The starting design was an 87-residue minibinder with three helices, directed against Ribonuclease 3 from Fokinia, and it could not be placed reliably anywhere on that target. All structures and effects on binding described here came from a structure prediction model, not from experiments.

Target sequence: MKRNIEDILGYKFQNISLLQEALNHPSLNTTKWKKISTYQRLEFLGDAVIQLVLSHYVYTLTPQYSEGDLSLMMSNLVNGKVSARIAKDIHLGQYIAMSASEENDLGREKDSNLEDALEAVIGAIYLDGGLEEVRKVVQNLWKKMIDTESIHSLIKKNEKTELQEILQEMKIELPQYKCINIEKMDGEEVFIIEVSAGKWKCKGKGKSKREGERRAAKEMLNLIAKKKQGIDI

Starting binder sequence: GLTEEERKELALEAIVEQAEALVEEIKEALEQAEGEEYREVLEEAEALLREARKVKAEHLDVDESELWYRLFKIKKALRELKWGAHR

Predicted complex (target, then binder):
């Protein structure tokens, strides 16, 4: 049973041909002479609209977030897995027009098709209703991820910072990082970093000292997590 | 103004330059990061670069908008991978 797509989106188009274009899969153009408008241009625009709306949202949360924090938030909000999941939740696939061959290849279930169509629909809403209308739609579609309690889960601390905080909580000395070796692998230098804290020592390898330190910290975090779960190492 | 042929030549030149820059950026990212995902994006960027160079050198009758769209998809994929690297 098909529901009205505008009701599902919470937006009623003034120019319905924009919505129709946004739902036209590229498979409808089988030759370069095909004249039907398919959704790629609207997808291009919609990608930018999503970034603007969501980056503006995370930017306004607090001035204490660094650009790195905002980037982490955006990585959890804006990616193909999230967009495909949202498109699946609203059953967007059944509204996409596509070729018989694409449909036979299960095109209505493909994550890439779902992501692209959702972005195209958002681009169409922007053109039809403007920024404030599309902002409401995007925020509603993403609402489970951007409510006040969910927003903090969008940040994952740097491994070195997380390790320092855990060791302080456990009343163990701050971690000490030391480059213990530089190896040559396939003509490139590989830095081997050791992190030590209390009785623990872990190693990490990286193509830079910073990457090696991060990976060494990650290994020690894993060690600590295993001991908290009672797993012998 | 520019003729249609001149606009196509400028577009193809720009596509080649941008694809070259993406290939180098992805190769640098592969040096700094783990991930089979970066290799897939690199393969796509290298394929686009080869196609764009061929279209330009041989003056093939190709709609350059398709090459622009492929470039857009590669940039988007790389952006998503770079954001994930902050995790």

Each round mutated the current lead, initially the starting design, and was compared with it. Mutations were carried forward only where stated. Residues belong to the binder unless marked as the target's.

Round 1 introduced E31Q+K76R+R79N+R87Y, in helix 1, helix 3 and the C-terminal tail. Without a reliable pose, the old residues had no assignable partners. The variant scored below the starting design. Its position was also uncertain, so contacts offered no explanation.

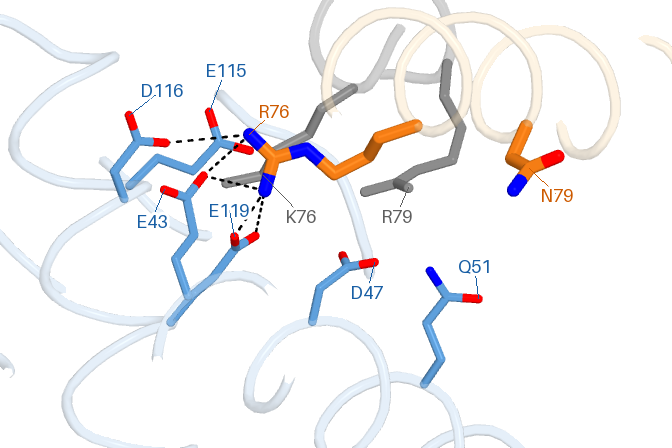
K76R and R79N near target E43, D47, Q51 and E119, with old side chains in gray, new ones in orange and target residues in blue. Only one of the repeated predictions is pictured each time, with dashes for its possible hydrogen bonds; a bond that most other predictions lack is treated as absent in the text.

Round 2 tested E31K+Q32Y+E34A+Y69N, changing the end of helix 1, the following loop and helix 3, again without known partners. The set was predicted to impair binding. No dependable pose emerged to show why.

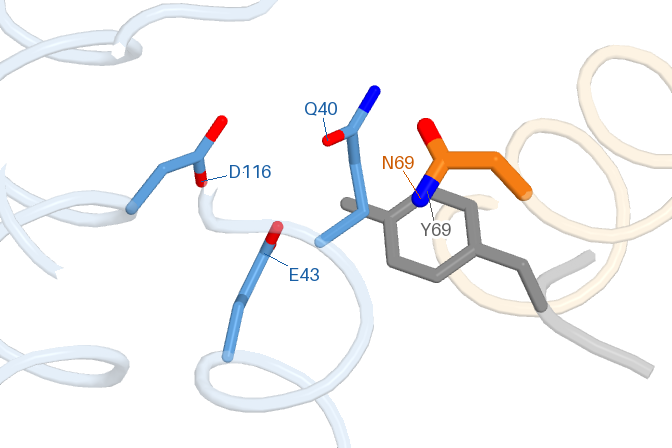
Y69N with target Q40, E43 and D116.

Round 3 made the single mutation E80R, reversing the charge of a helix 3 residue whose contacts were likewise unknown. This was predicted to improve binding, and the variant became the current lead. The binder now docked convincingly, with R80 forming salt bridges to target D47, E115 and E119 and resting against target V78. A glutamate would probably have been repelled by this acidic cluster, whereas arginine complemented it.

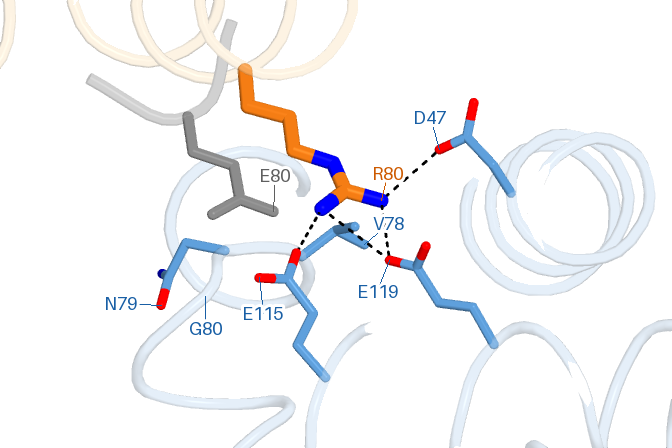
E80R with target D47, V78, E115 and E119.

Round 4 combined E37S+K76H+R80L+H86A. Alongside the R80 contacts, K76 in helix 3 paired with target E43 and E119, while H86 in the tail lay against target E67, G68 and S71. E37 in helix 2 had no consistent partner. The variant was much less likely to bind, by the model. It lost its defined pose, plausibly because leucine and a mostly neutral histidine could not replace the positive charges facing the target's acids.

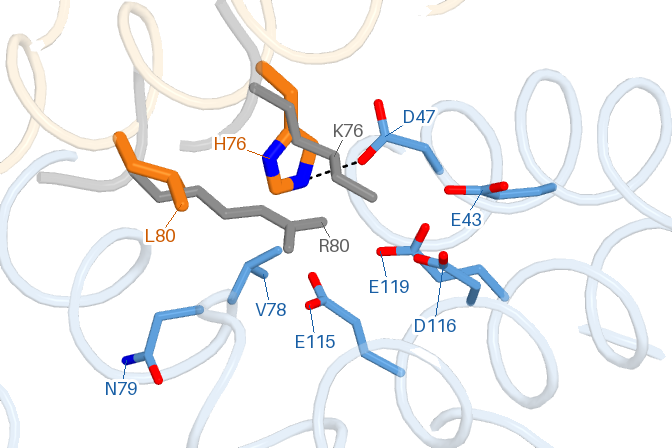
R80L and K76H with target E43, D47, E115 and E119.

In round 5, the mutations were R39K+F72L+K76R+W83R. R39 in helix 2 made no regular contact. Along helix 3, F72 leaned on target E43 and F44, K76 held its salt bridges, and W83 covered target Q51, S71, M74, S75 and V78. The combination was expected to reduce affinity sharply. Docking became uncertain. Since positions 39 and 76 kept their charge, removing both aromatic rings was a plausible cause, although arginine may also have fitted poorly at 76.

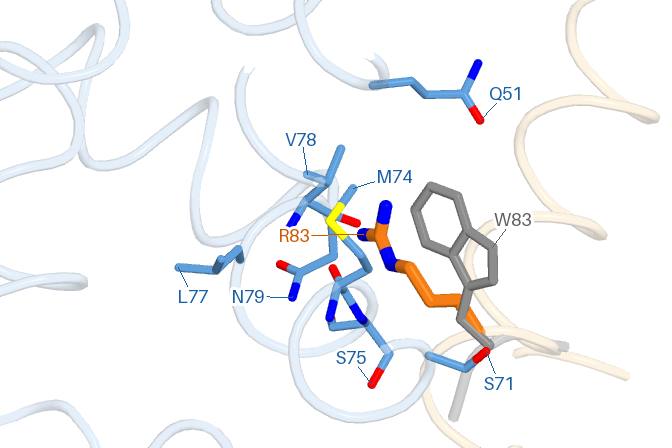
W83R, overlaid on the earlier design's pose, with target Q51, S71, M74, S75 and V78.

Round 6 tested H86G alone, removing the side chain that met target E67, G68 and S71. The variant scored about level with the current lead. The pose shifted and G86 kept no lasting contact, suggesting that the histidine contributed little.

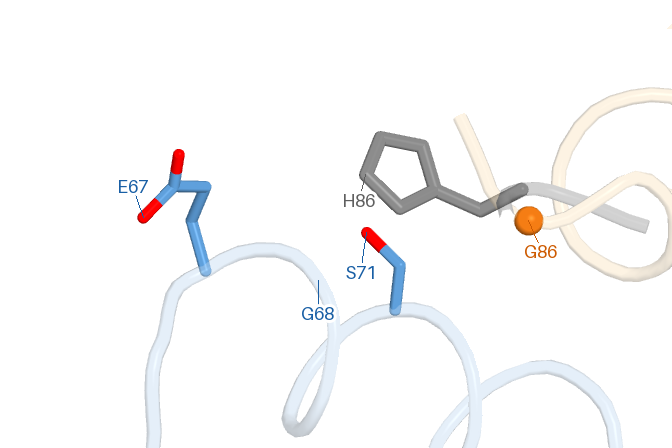
H86G with target E67, G68 and S71.

Round 7 introduced Q32K+G35I+F72L+R87D. Q32 and the loop residue G35 had no regular partners, F72 sat against target E43 and F44, and the terminal R87 touched target T161 and E165. The set was predicted to impair binding. No reliable pose remained. An aspartate near target E165 could have been repelled, and leucine again offered less surface than phenylalanine, but neither effect was isolated.

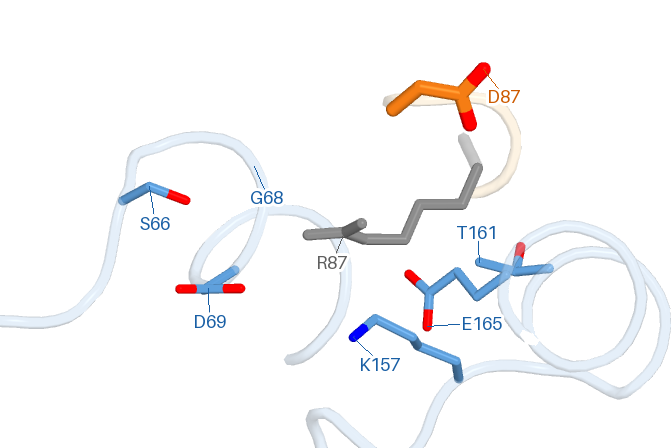
R87D with target D69, K157, T161 and E165.

Round 8 brought together A33S+F72W+R80K+W83N. A33 was a loop residue without a consistent contact, while the others faced the target from helix 3: F72 at target F44, R80 at the acidic cluster and W83 around target M74. Predicted binding was essentially unchanged. In a shifted pose, W72 met target E43, F44 and D47, K80 paired with target E115 and E119, and N83 hydrogen-bonded to target S75 through a backbone contact. R79 lost its hydrogen bond to target Q51, and H86 left target G68. Lysine thus seemed adequate at 80, and W83 was replaceable in this setting, perhaps because the larger ring at 72 compensated.

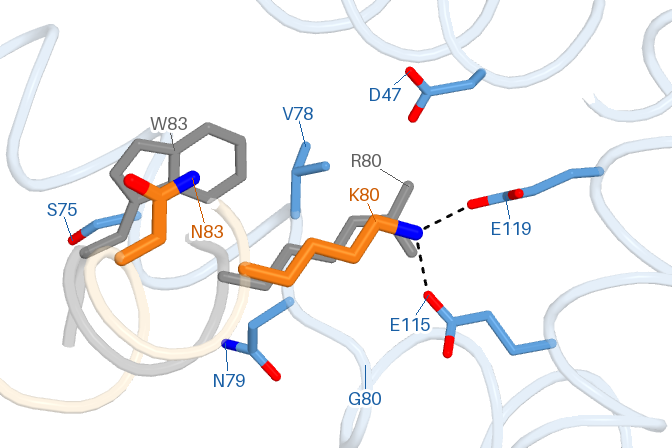
R80K and W83N with target D47, S75, N79, E115 and E119.

Round 9 tested E31H+Y38M+R80D+H86M. E31 and Y38 had no stable partners, R80 bridged to the target's acids, and H86 lay near target G68. This variant scored below the current lead. It could not be docked reliably, consistent with the return of a negative charge opposite target D47, E115 and E119.

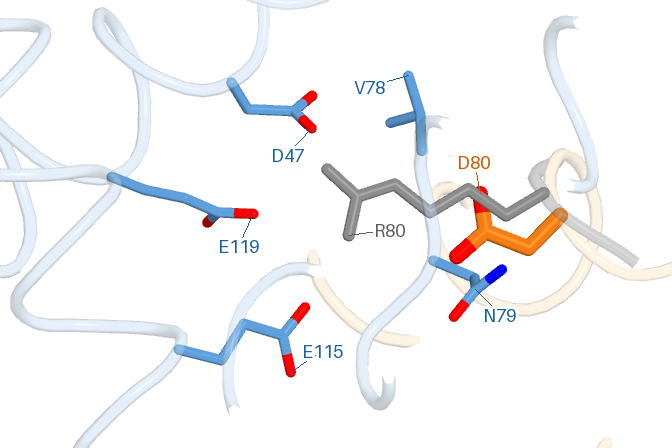
R80D with target D47, E115 and E119.

In round 10, G84A added a methyl group in helix 3, where glycine grazed target L72 and S75. The model found the variant about as likely to bind as the current lead. A84 only brushed target S75, and R80 lost contact with target V78. There appeared to be room for alanine but little to gain from it alone.

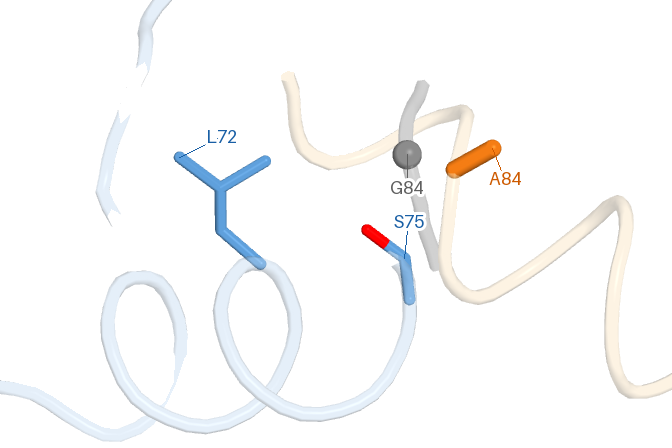
G84A with target L72 and S75.

Round 11 made E34W in the loop after helix 1, where the glutamate had no persistent contact. Expected affinity stayed about the same. The pose moved and W34 skimmed target T161 and Q164, while K76 gained a salt bridge to target D116 and H86 left target S71. The ring probably remained too peripheral to matter.

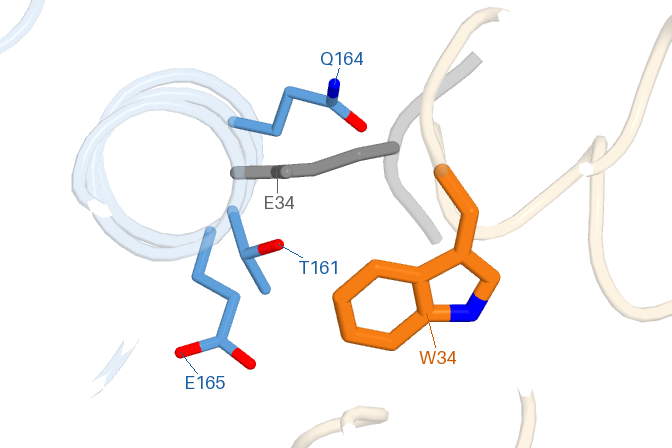
E34W with target T161, Q164 and E165, the old binder overlaid on the new pose.

Round 12 combined E37D+K75R+G84A+H86G. Neither E37 nor the helix 3 residue K75 engaged the target consistently; G84 grazed target L72 and S75, and H86 met target E67, G68 and S71. The set was predicted to improve binding greatly, and the variant became the current lead. The binder shifted, and both D37 and the unchanged E40 formed salt bridges to target R210. R80 kept target E115 and E119 but exchanged target D47 and V78 for target N79. R75 found no partner, and A84 and G86 made only light contact. Because G84A and H86G had each been neutral alone, the new acidic anchor on helix 2 was the likeliest explanation, though the mutations may have acted together.

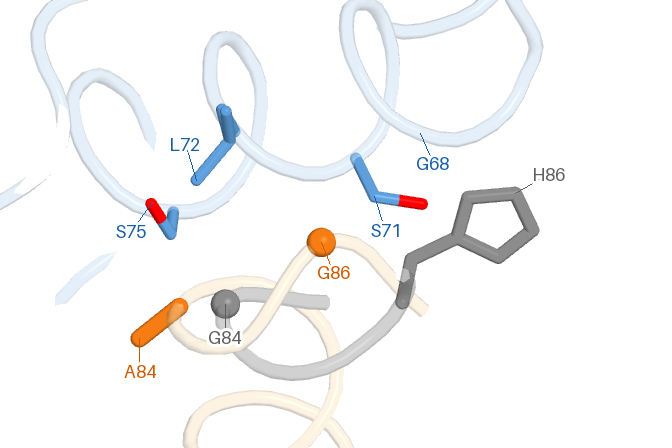
H86G and G84A with target G68, S71, L72 and S75, the old binder overlaid on the new pose.

Round 13 introduced Q32L+F72N+K76Y+W83K. Q32 lightly touched target Q164 and Q168, F72 rested on target E43, F44 and D47, K76 paired with target E43, E115 and E119, and W83 lay over target M74 and its neighbors. The variant scored far below the current lead. Its placement became unreliable, probably because helix 3 gave up a central charge and both of these aromatic contacts at once.

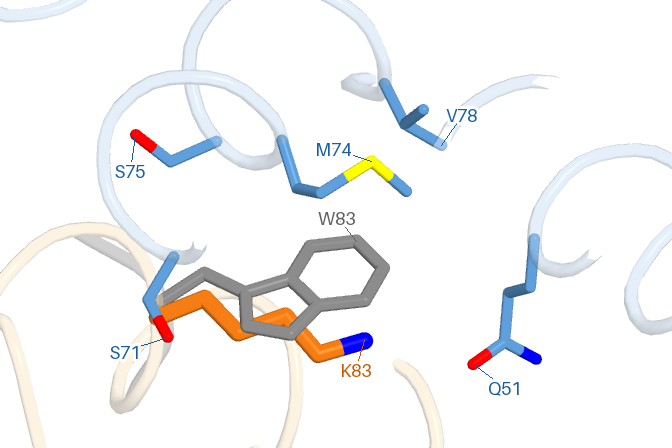
W83K, overlaid on the earlier design's pose, with target Q51, S71, M74, S75 and V78.

Round 14 tested E34K, reversing the charge of a loop residue that just reached target Q164. This was expected to reduce affinity. K34 had no regular partner, yet D37 and E40 both lost their salt bridges to target R210, and R87 lost a backbone hydrogen bond to target S71. Since tryptophan had been tolerated here in an earlier lead, the added positive charge may have mattered more than the missing acid, by weakening attraction to this basic region of the target.

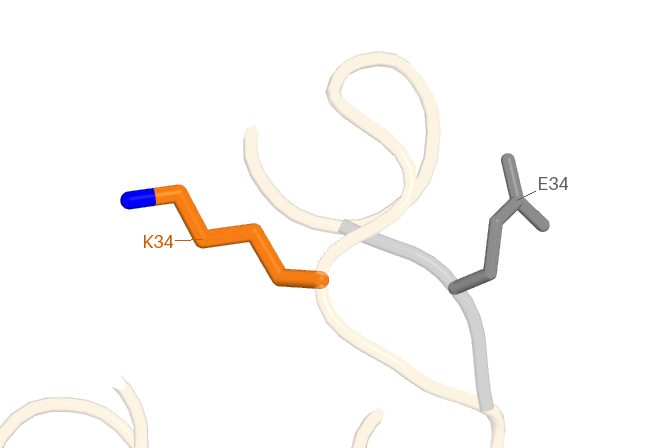
E34K with the old binder overlaid on the new pose and no target residue near enough to be drawn.

In round 15, the mutations were E40Q+K76L+R80N+G86S. E40 paired with target R210, K76 and R80 shared target E115 and E119, and G86 skimmed the stretch around target G68. By the model, the variant was far less likely to bind. No convincing pose survived, presumably because charges had been neutralized at both the acidic and the basic patch.

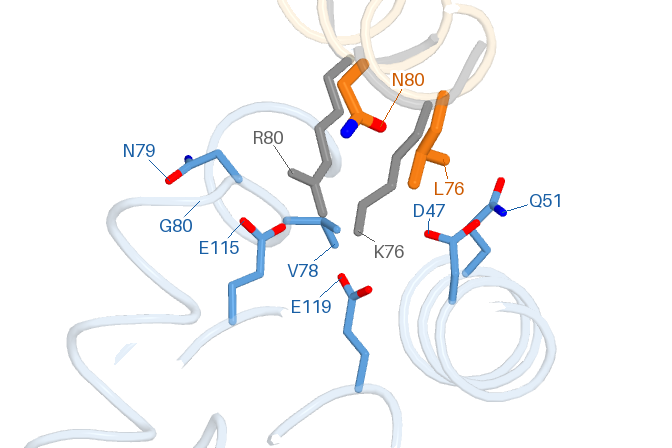
R80N and K76L, overlaid on the earlier design's pose, with target D47, N79, E115 and E119.

Round 16 tested R7E+G35N+K56R+L81A. G35 grazed target K160, while R7, K56 and L81, in helices 1, 2 and 3 respectively, had no regular partners. The set was expected to enhance affinity, and the variant became the current lead. None of the new residues made a consistent contact, but the unchanged E36 gained salt bridges to target K160 and R210, and K76 came to rest against target D47. The benefit seemed indirect. G35N may have repositioned the neighboring E36, although it was not tested alone.

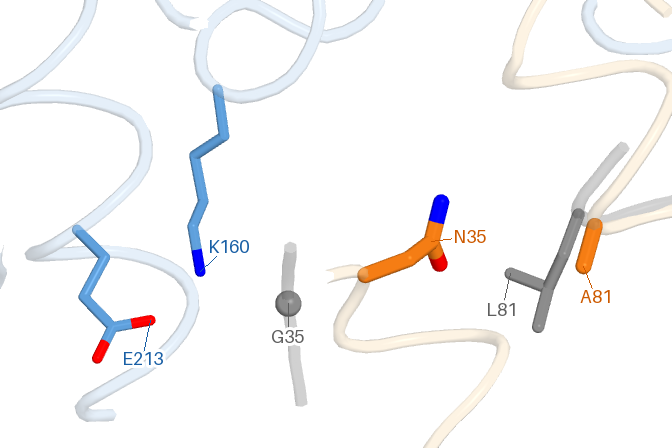
G35N and L81A with target K160 and E213.

Round 17 combined E34L+E40R+D63G+Y69L. The loop residues E34 and D63 brushed target Q164 and K35 respectively, E40 paired with target R210, and Y69 in helix 3 lay against target Q40 and hydrogen-bonded to target E43. The combination was predicted to impair binding severely. R40 now sat close to the like charges of target K160 and R210. L69 kept only target Q40, G63 lost contact, and L34 reached target L174. The salt bridges from E36 to target R210 and from K76 to target E43 also disappeared. Charge repulsion and the loss of the tyrosine's hydrogen bond were both likely contributors.

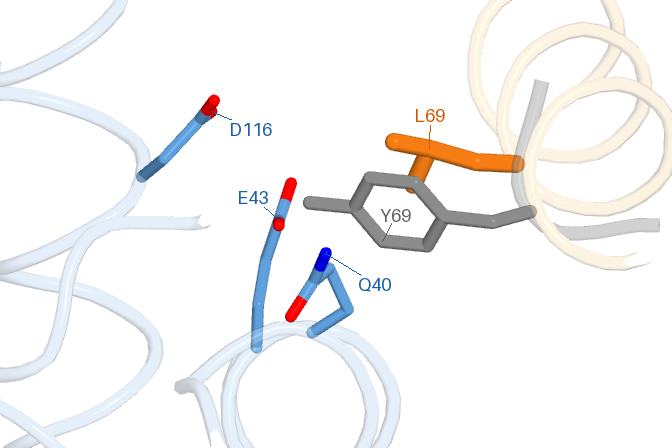
Y69L with target Q40, E43 and D116.

The best design overall came from round 16. It carried R7E+G35N+E37D+K56R+K75R+E80R+L81A+G84A+H86G, scored far above the starting design and had a confidently predicted interface.

Final binder sequence: GLTEEEEKELALEAIVEQAEALVEEIKEALEQAENEDYREVLEEAEALLREARKVRAEHLDVDESELWYRLFKIRKALRRAKWAAGR

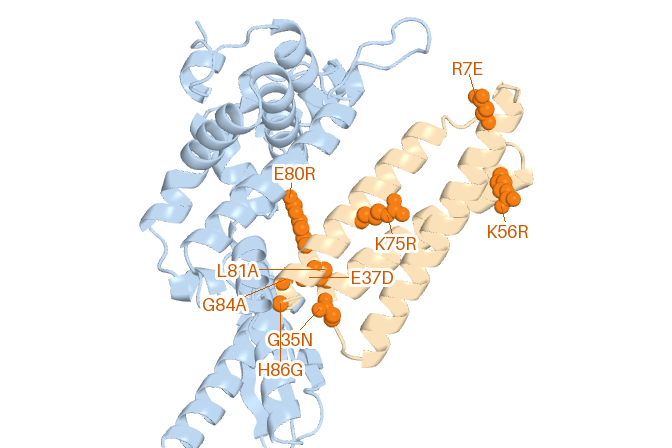
The final complex, with the target in pale blue, the binder in pale orange and side chains that differ from the start as orange spheres.

Overall, the predictions favored a binder that matched two oppositely charged patches on the target. Helix 3 presented lysine or arginine to the acidic patch: K73 to target E43 and D116, K76 to target E43, E115 and E119, R79 to target D47, and R80 to target E115 and E119. Position 80 had the most direct support, from a single mutation. Helix 2 presented the acids E36, D37 and E40 to target R210, with E36 also reaching target K160.

Aromatic residues flanked the helix 3 charges, with Y69 at target Q40 and E43, F72 at target F44, and W83 over target M74 and V78. Position 72 appeared to prefer a ring, whereas 83 accepted asparagine in one combination. Small residues sufficed at 84 and 86, and R87 added a backbone hydrogen bond to target S71.

The predictions argued against an acid at 80, uncharged residues at 76 or 80, smaller nonaromatic residues at 69 or 72, and positive charge at 34 or 40, near the target's basic patch. Apart from E80R and E34K, these preferences were inferred from mutations made in combination.